Biochemist: The target is a general stress protein from Flavobacteriales.

Target sequence: MGLFSSKEKEVFPWVKLTSSDQLHELIESSEAKPVVFFKHSTRCSISSMALNRFENKMNPQNCTCVYLDLLAYRALSAEIEQLMKVEHQSPQAILMNHHQVIYSATHSEIDASEIMNLI

Starting minibinder: SVAERPNRNLKDFLKEILAALKKKYREGITKPDVREALKMLREMLRRYKNDPTIDPKLVGFIRFLIRFAERMLAQ

Structure prediction before any mutation:
């Protein structure tokens, strides 16, 4: 009579960011639920290690987790830097709540536990 | 403590980078991937080399990884 564990948690529920309109919608949605933007370069396997560490620790139930492919969407990365006033880095995580950036970190500083403590 | 956590995270990250570079060395190198790793390591060095909260031994580890990646690209 046990409930099966969710196999879907093995596939992290990323929202893939692919347009400026979507970016603005996600920023607006931060009024209701925190949003973390994870910027990642698929060319760099070391960037993938940061992504894997984040996925293993992060609980996506209380935060909309948004993924940006930096190689495919360079213009969106520039728009994020302009809108959020956080110098671009790769990999980078930016946490937004109520239209405000409340956390940003790069490389080894990205810490899903710290993000969860802030929300 | 806040200072302890950043250094532990950095140490673990650098160990993972070393393991990844060793694996690439054994399996045959994709030079674009190593160049991106080197770019990231150089940025980390720039950020941390003058940061008094970062363990100088970890800054030395970054320098070692840079040299390791440079040797891989020179092959």

All structures and outcomes here come from computation rather than measurement. What does P6R do in the binder's first helix?

Structural biologist: Predicted binding is improved. The proline has no steady partner, whereas arginine lies against target E109 and forms a salt bridge, displacing the one from binder R47. This charge pairing plausibly explains the gain, and the mutant becomes the template.

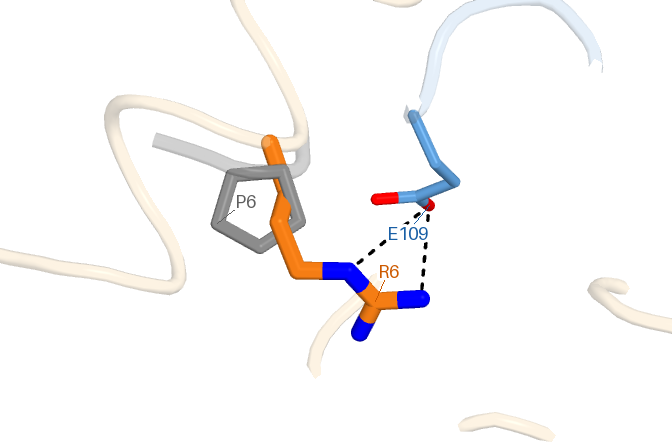
P6R beside target E109, with the old side chain gray, the new one orange and the target blue. Dashes in these pictures mark polar contacts in a single prediction; the description keeps to bonds found in a majority of the models.

Biochemist: What about K15E, in the same helix?

Structural biologist: Predicted binding is unchanged. Neither side chain engages the target, which probably makes the charge reversal harmless. The template keeps K15.

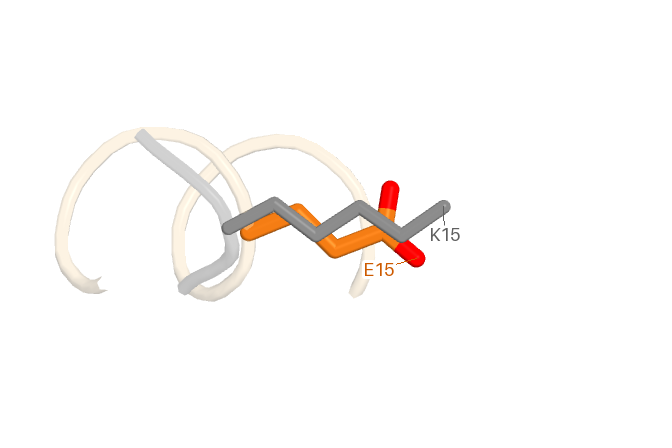
K15E, with no target residue near enough to be drawn.

Biochemist: And N9R?

Structural biologist: It is predicted to be tolerated. Asparagine only grazes target R53, S108 and D111, while arginine makes a salt bridge with D111. Elsewhere, target E87 pairs with binder R46 but also sits near the like charge of binder E43. The added contacts bring no net gain, so N9 stays.

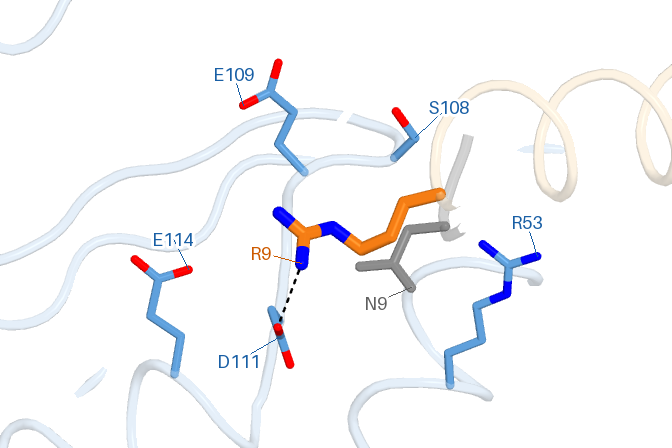
N9R near target R53, S108 and D111.

Biochemist: How does F13H fare?

Structural biologist: It comes out behind in the prediction. Binder F13 reaches from the first helix to target M49, A50, H107 and S108. With histidine, the binder cannot be placed reliably, so I can only infer that a smaller, more polar ring suits this patch poorly.

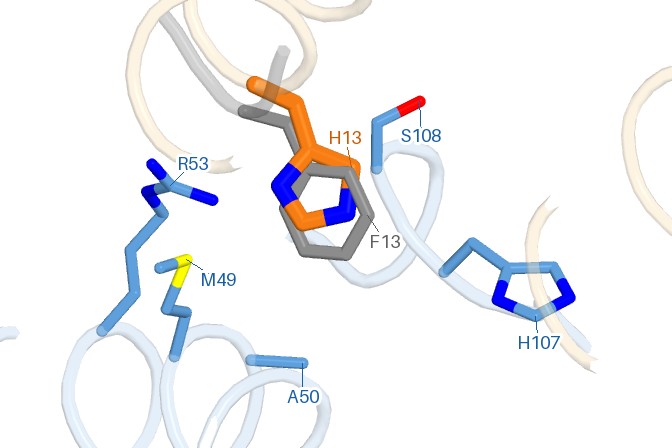
F13H among target M49, A50, H107 and S108.

Biochemist: What happens with F13V?

Structural biologist: Predicted binding is weaker. Valine retains only target S108 from that patch, and binder D33 and E36 lose contacts with target S45 and R43, respectively. Valine is hydrophobic but apparently too short to cover the site.

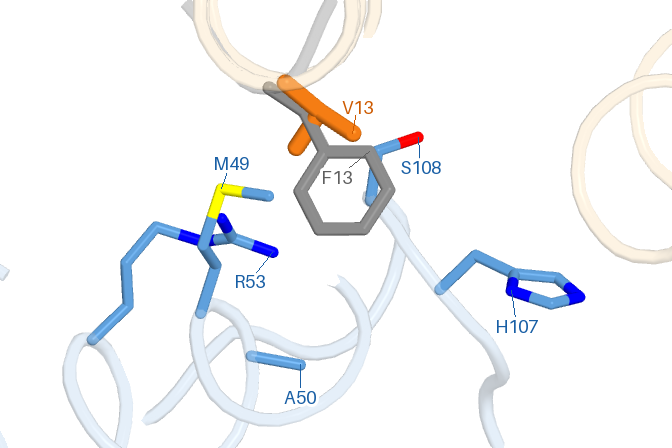
F13V facing target M49, A50, H107 and S108.

Biochemist: And R6K/F13P together?

Structural biologist: Predicted binding is greatly reduced, and no dependable arrangement of the complex emerges. Lysine keeps the positive charge, while proline removes the aromatic ring and may distort the helix. I suspect proline, but this pair cannot separate the effects. R6 and F13 stay.

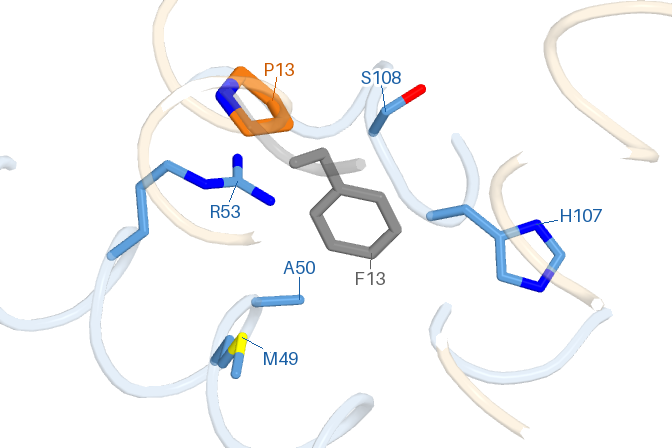
F13P with target M49, A50, H107 and S108.

Biochemist: What does L10Y do?

Structural biologist: It is predicted to be very damaging. Leucine, in the first helix, just brushes target S108. The mutant has no trustworthy bound structure, so contacts do not explain the drop, though the bulkier tyrosine may not fit. The template keeps L10.

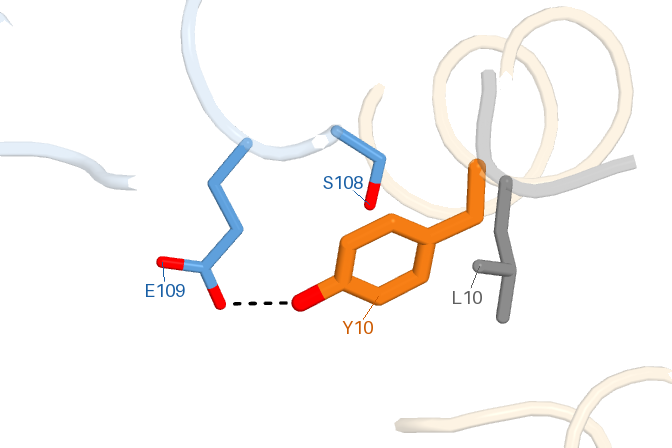
L10Y near target S108 and E109.

Biochemist: In the binder's second helix, what about D33N?

Structural biologist: Predicted binding is essentially unchanged. Aspartate hydrogen-bonds to both the backbone and side chain of target S45. The similarly shaped asparagine keeps the backbone bond, suggesting the charge is dispensable here. D33 stays.

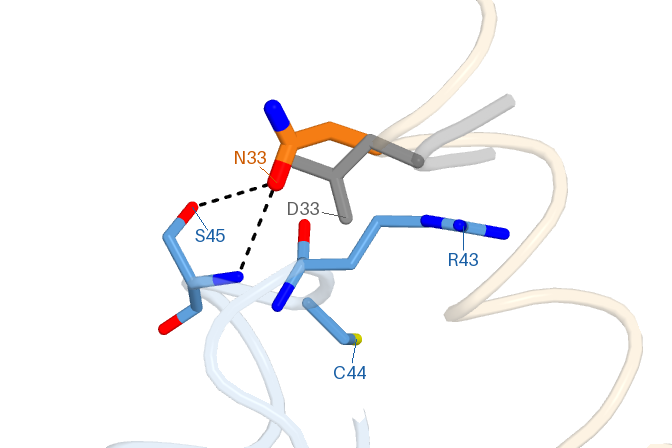
D33N beside target R43, C44 and S45.

Biochemist: And R5P/D33I?

Structural biologist: This mutant is predicted to bind more weakly. Proline gives up the salt bridge to target D111, and isoleucine's side chain cannot hydrogen-bond to target S45. Binder K24 and R47 also lose their bonds to target S45 and T106, respectively. Either mutation could be responsible, and neither is kept.

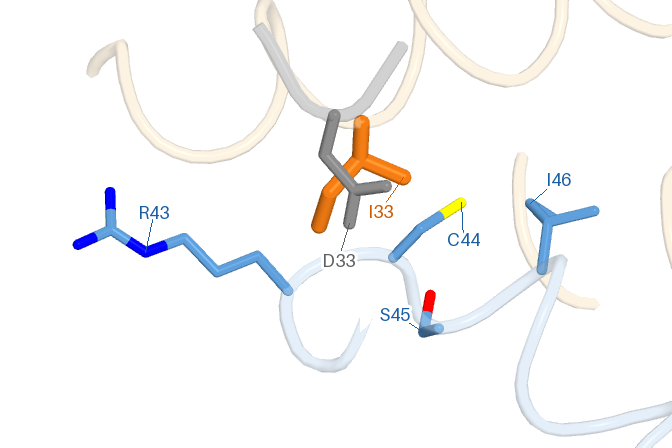
D33I near target R43, S45 and I46.

Biochemist: How about E43Y, further along the second helix?

Structural biologist: It comes out level in the prediction. Tyrosine rests against target Q89 and H107 as glutamate does, which may be all this position needs. Some binder contacts with target R43 and S45 lapse without evident cost. The template keeps E43.

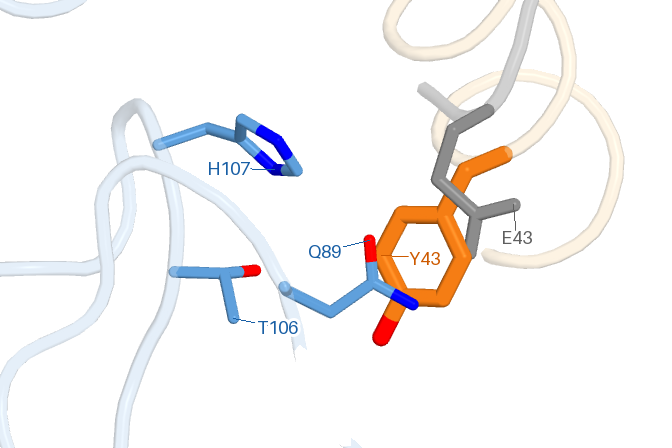
E43Y with target Q89, T106 and H107.

Biochemist: What does I17M do in the first helix?

Structural biologist: The swap is predicted to be tolerated. Both side chains sit against target I46 and M49, a nonpolar surface that seems to accept either shape. With nothing gained overall, I17 stays.

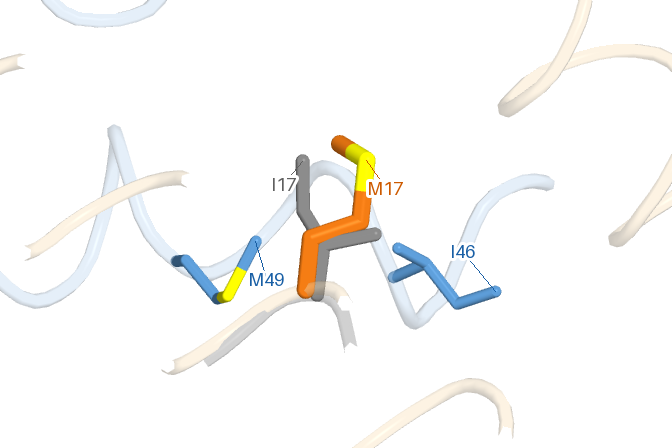
I17M against target I46 and M49.

Biochemist: And F13S?

Structural biologist: Predicted binding is far weaker, with no reliable placement of the binder. Small, polar serine presumably cannot cover target M49, A50, H107 and S108. Like histidine and valine, it points to a need for both bulk and hydrophobicity, and F13 remains.

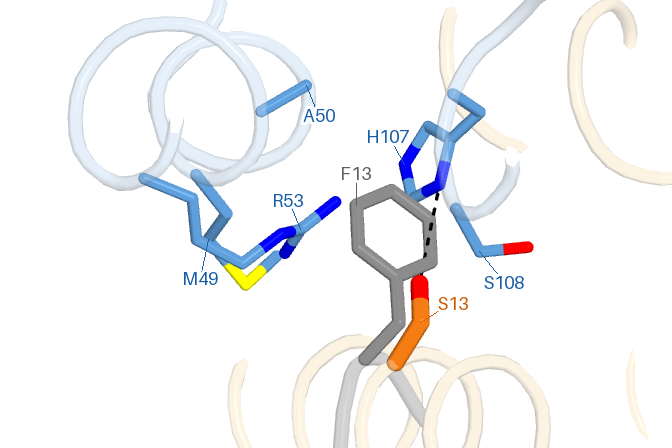
F13S among target M49, A50, H107 and S108.

Biochemist: What about E16V/E36Y, one in each helix?

Structural biologist: Predicted binding is unchanged. Valine still touches target M49 but loses the salt bridge to R53. Tyrosine trades the bridge to target R43 for contact with S41 and hydrogen bonds to S90, while staying against C44. Binder K24 and D33 lose their bonds to target S45. Gains and losses may cancel, and the template stands.

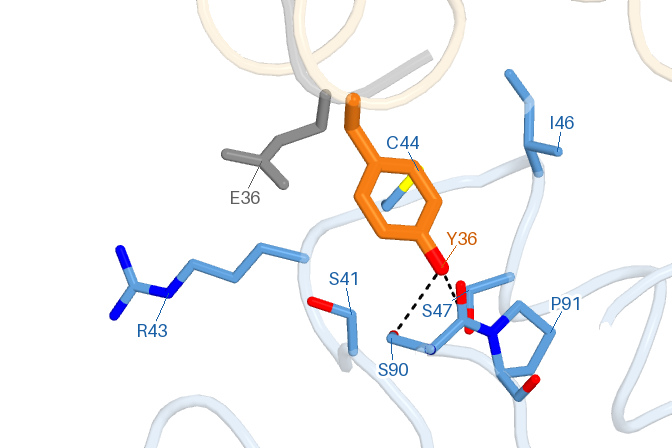
E36Y near target S41, R43, C44 and S90.

Biochemist: How does M40S/Y48F fare?

Structural biologist: It comes out far ahead in the prediction and becomes the template. Both positions lie in the second helix. Serine keeps methionine's neighbors, target I46 and H107, while phenylalanine leans on target E109 in place of tyrosine's hydrogen bond. Binder F13 now reaches target I46 too. A smaller residue at 40 may let the helices settle closer, but neither mutation can be credited alone.

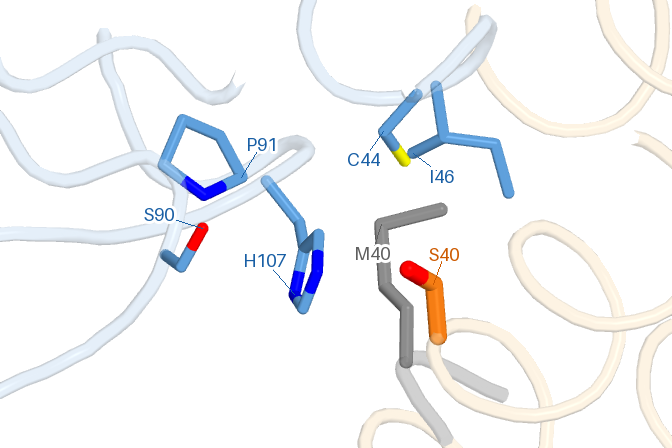
M40S with target I46, S90 and H107.

Biochemist: On that template, what does A37D do?

Structural biologist: It is predicted to be advantageous. Alanine simply touches target I46. Aspartate keeps that contact and adds a hydrogen bond to the backbone of target S45, a likely source of the gain, since carboxylates pair well with backbone NH groups. Binder N9 also shifts from target D111 to R53 and the S108 backbone. D37 is carried forward.

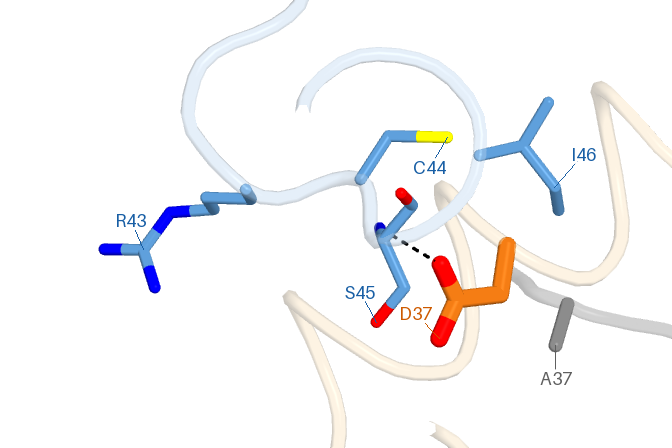
A37D beside target C44, S45 and I46.

Biochemist: And R47N?

Structural biologist: Predicted binding is stronger. Arginine bonds to target T106 and H107 and pairs with E109. Asparagine keeps a hydrogen bond to T106 and adds one to target Q89, while binder S40 gains bonds to target H107. The shorter amide may allow a snugger fit, and it joins the template.

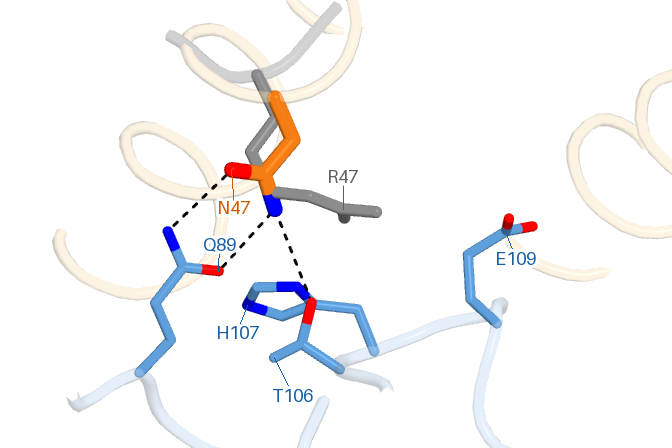
R47N with target Q89, T106, H107 and E109.

Biochemist: What about A20Q, in the first helix?

Structural biologist: Predicted binding stays about the same. Alanine hardly reaches target S45, and glutamine rests against it without forming a hydrogen bond. That touch appears to add little, so A20 stays.

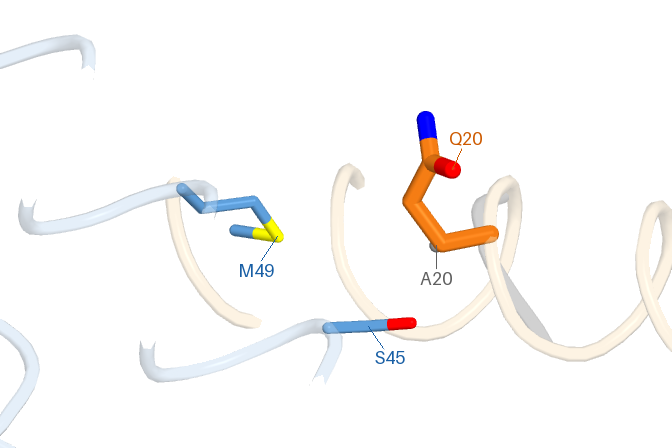
A20Q near target S45 and M49.

Biochemist: And M44Y, in the second?

Structural biologist: Predicted binding is reduced. Tyrosine keeps methionine's contact with target H107 and adds a hydrogen bond to S108, but binder E43 loses its hold on H107. The rigid ring may crowd a spot that flexible methionine fits. M44 stays.

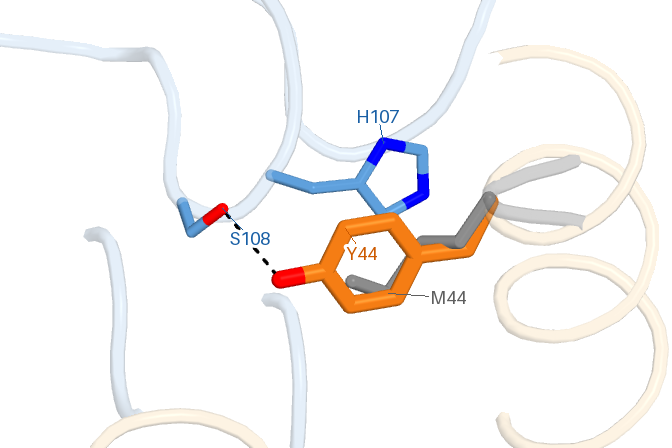
M44Y beside target H107 and S108.

Biochemist: Which design is best overall?

Structural biologist: The one carrying P6R/A37D/M40S/R47N/Y48F. It is predicted to bind far more tightly than the start, with a confidently modelled interface.

Its sequence: SVAERRNRNLKDFLKEILAALKKKYREGITKPDVREDLKSLREMLRNFKNDPTIDPKLVGFIRFLIRFAERMLAQ

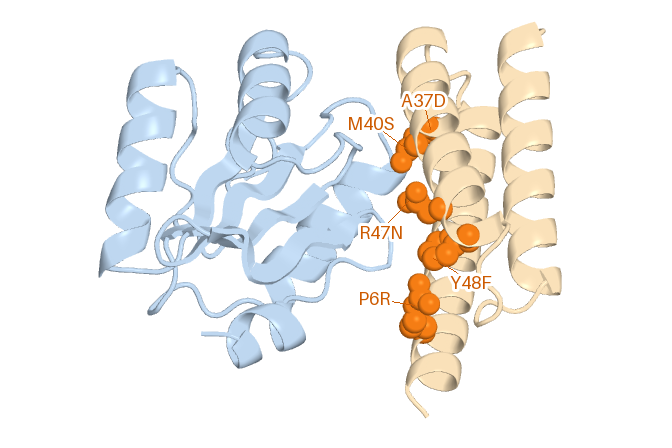
The final complex, with the target pale blue, the binder pale orange and side chains that differ from the start as orange spheres.

Biochemist: So what does this target want from a binder?

Structural biologist: On the first helix, the predictions favor phenylalanine at 13 and a nonpolar residue at 17, covering the patch around target I46 and M49, plus arginine at 6 to pair with target E109. On the second, they favor compact polar side chains: aspartate at 37 for the target's S45 backbone, asparagine at 47 for its Q89 and T106, and serine at 40 beside its H107, in combination with phenylalanine at 48.

Binder positions 9, 15, 20 and 43 accept the substitutions tried, and extra contacts alone do not ensure a predicted gain. The predictions argue against smaller or more polar residues at 13, tyrosine at 10 or 44, and giving up the polar contacts at 5 and 33 together.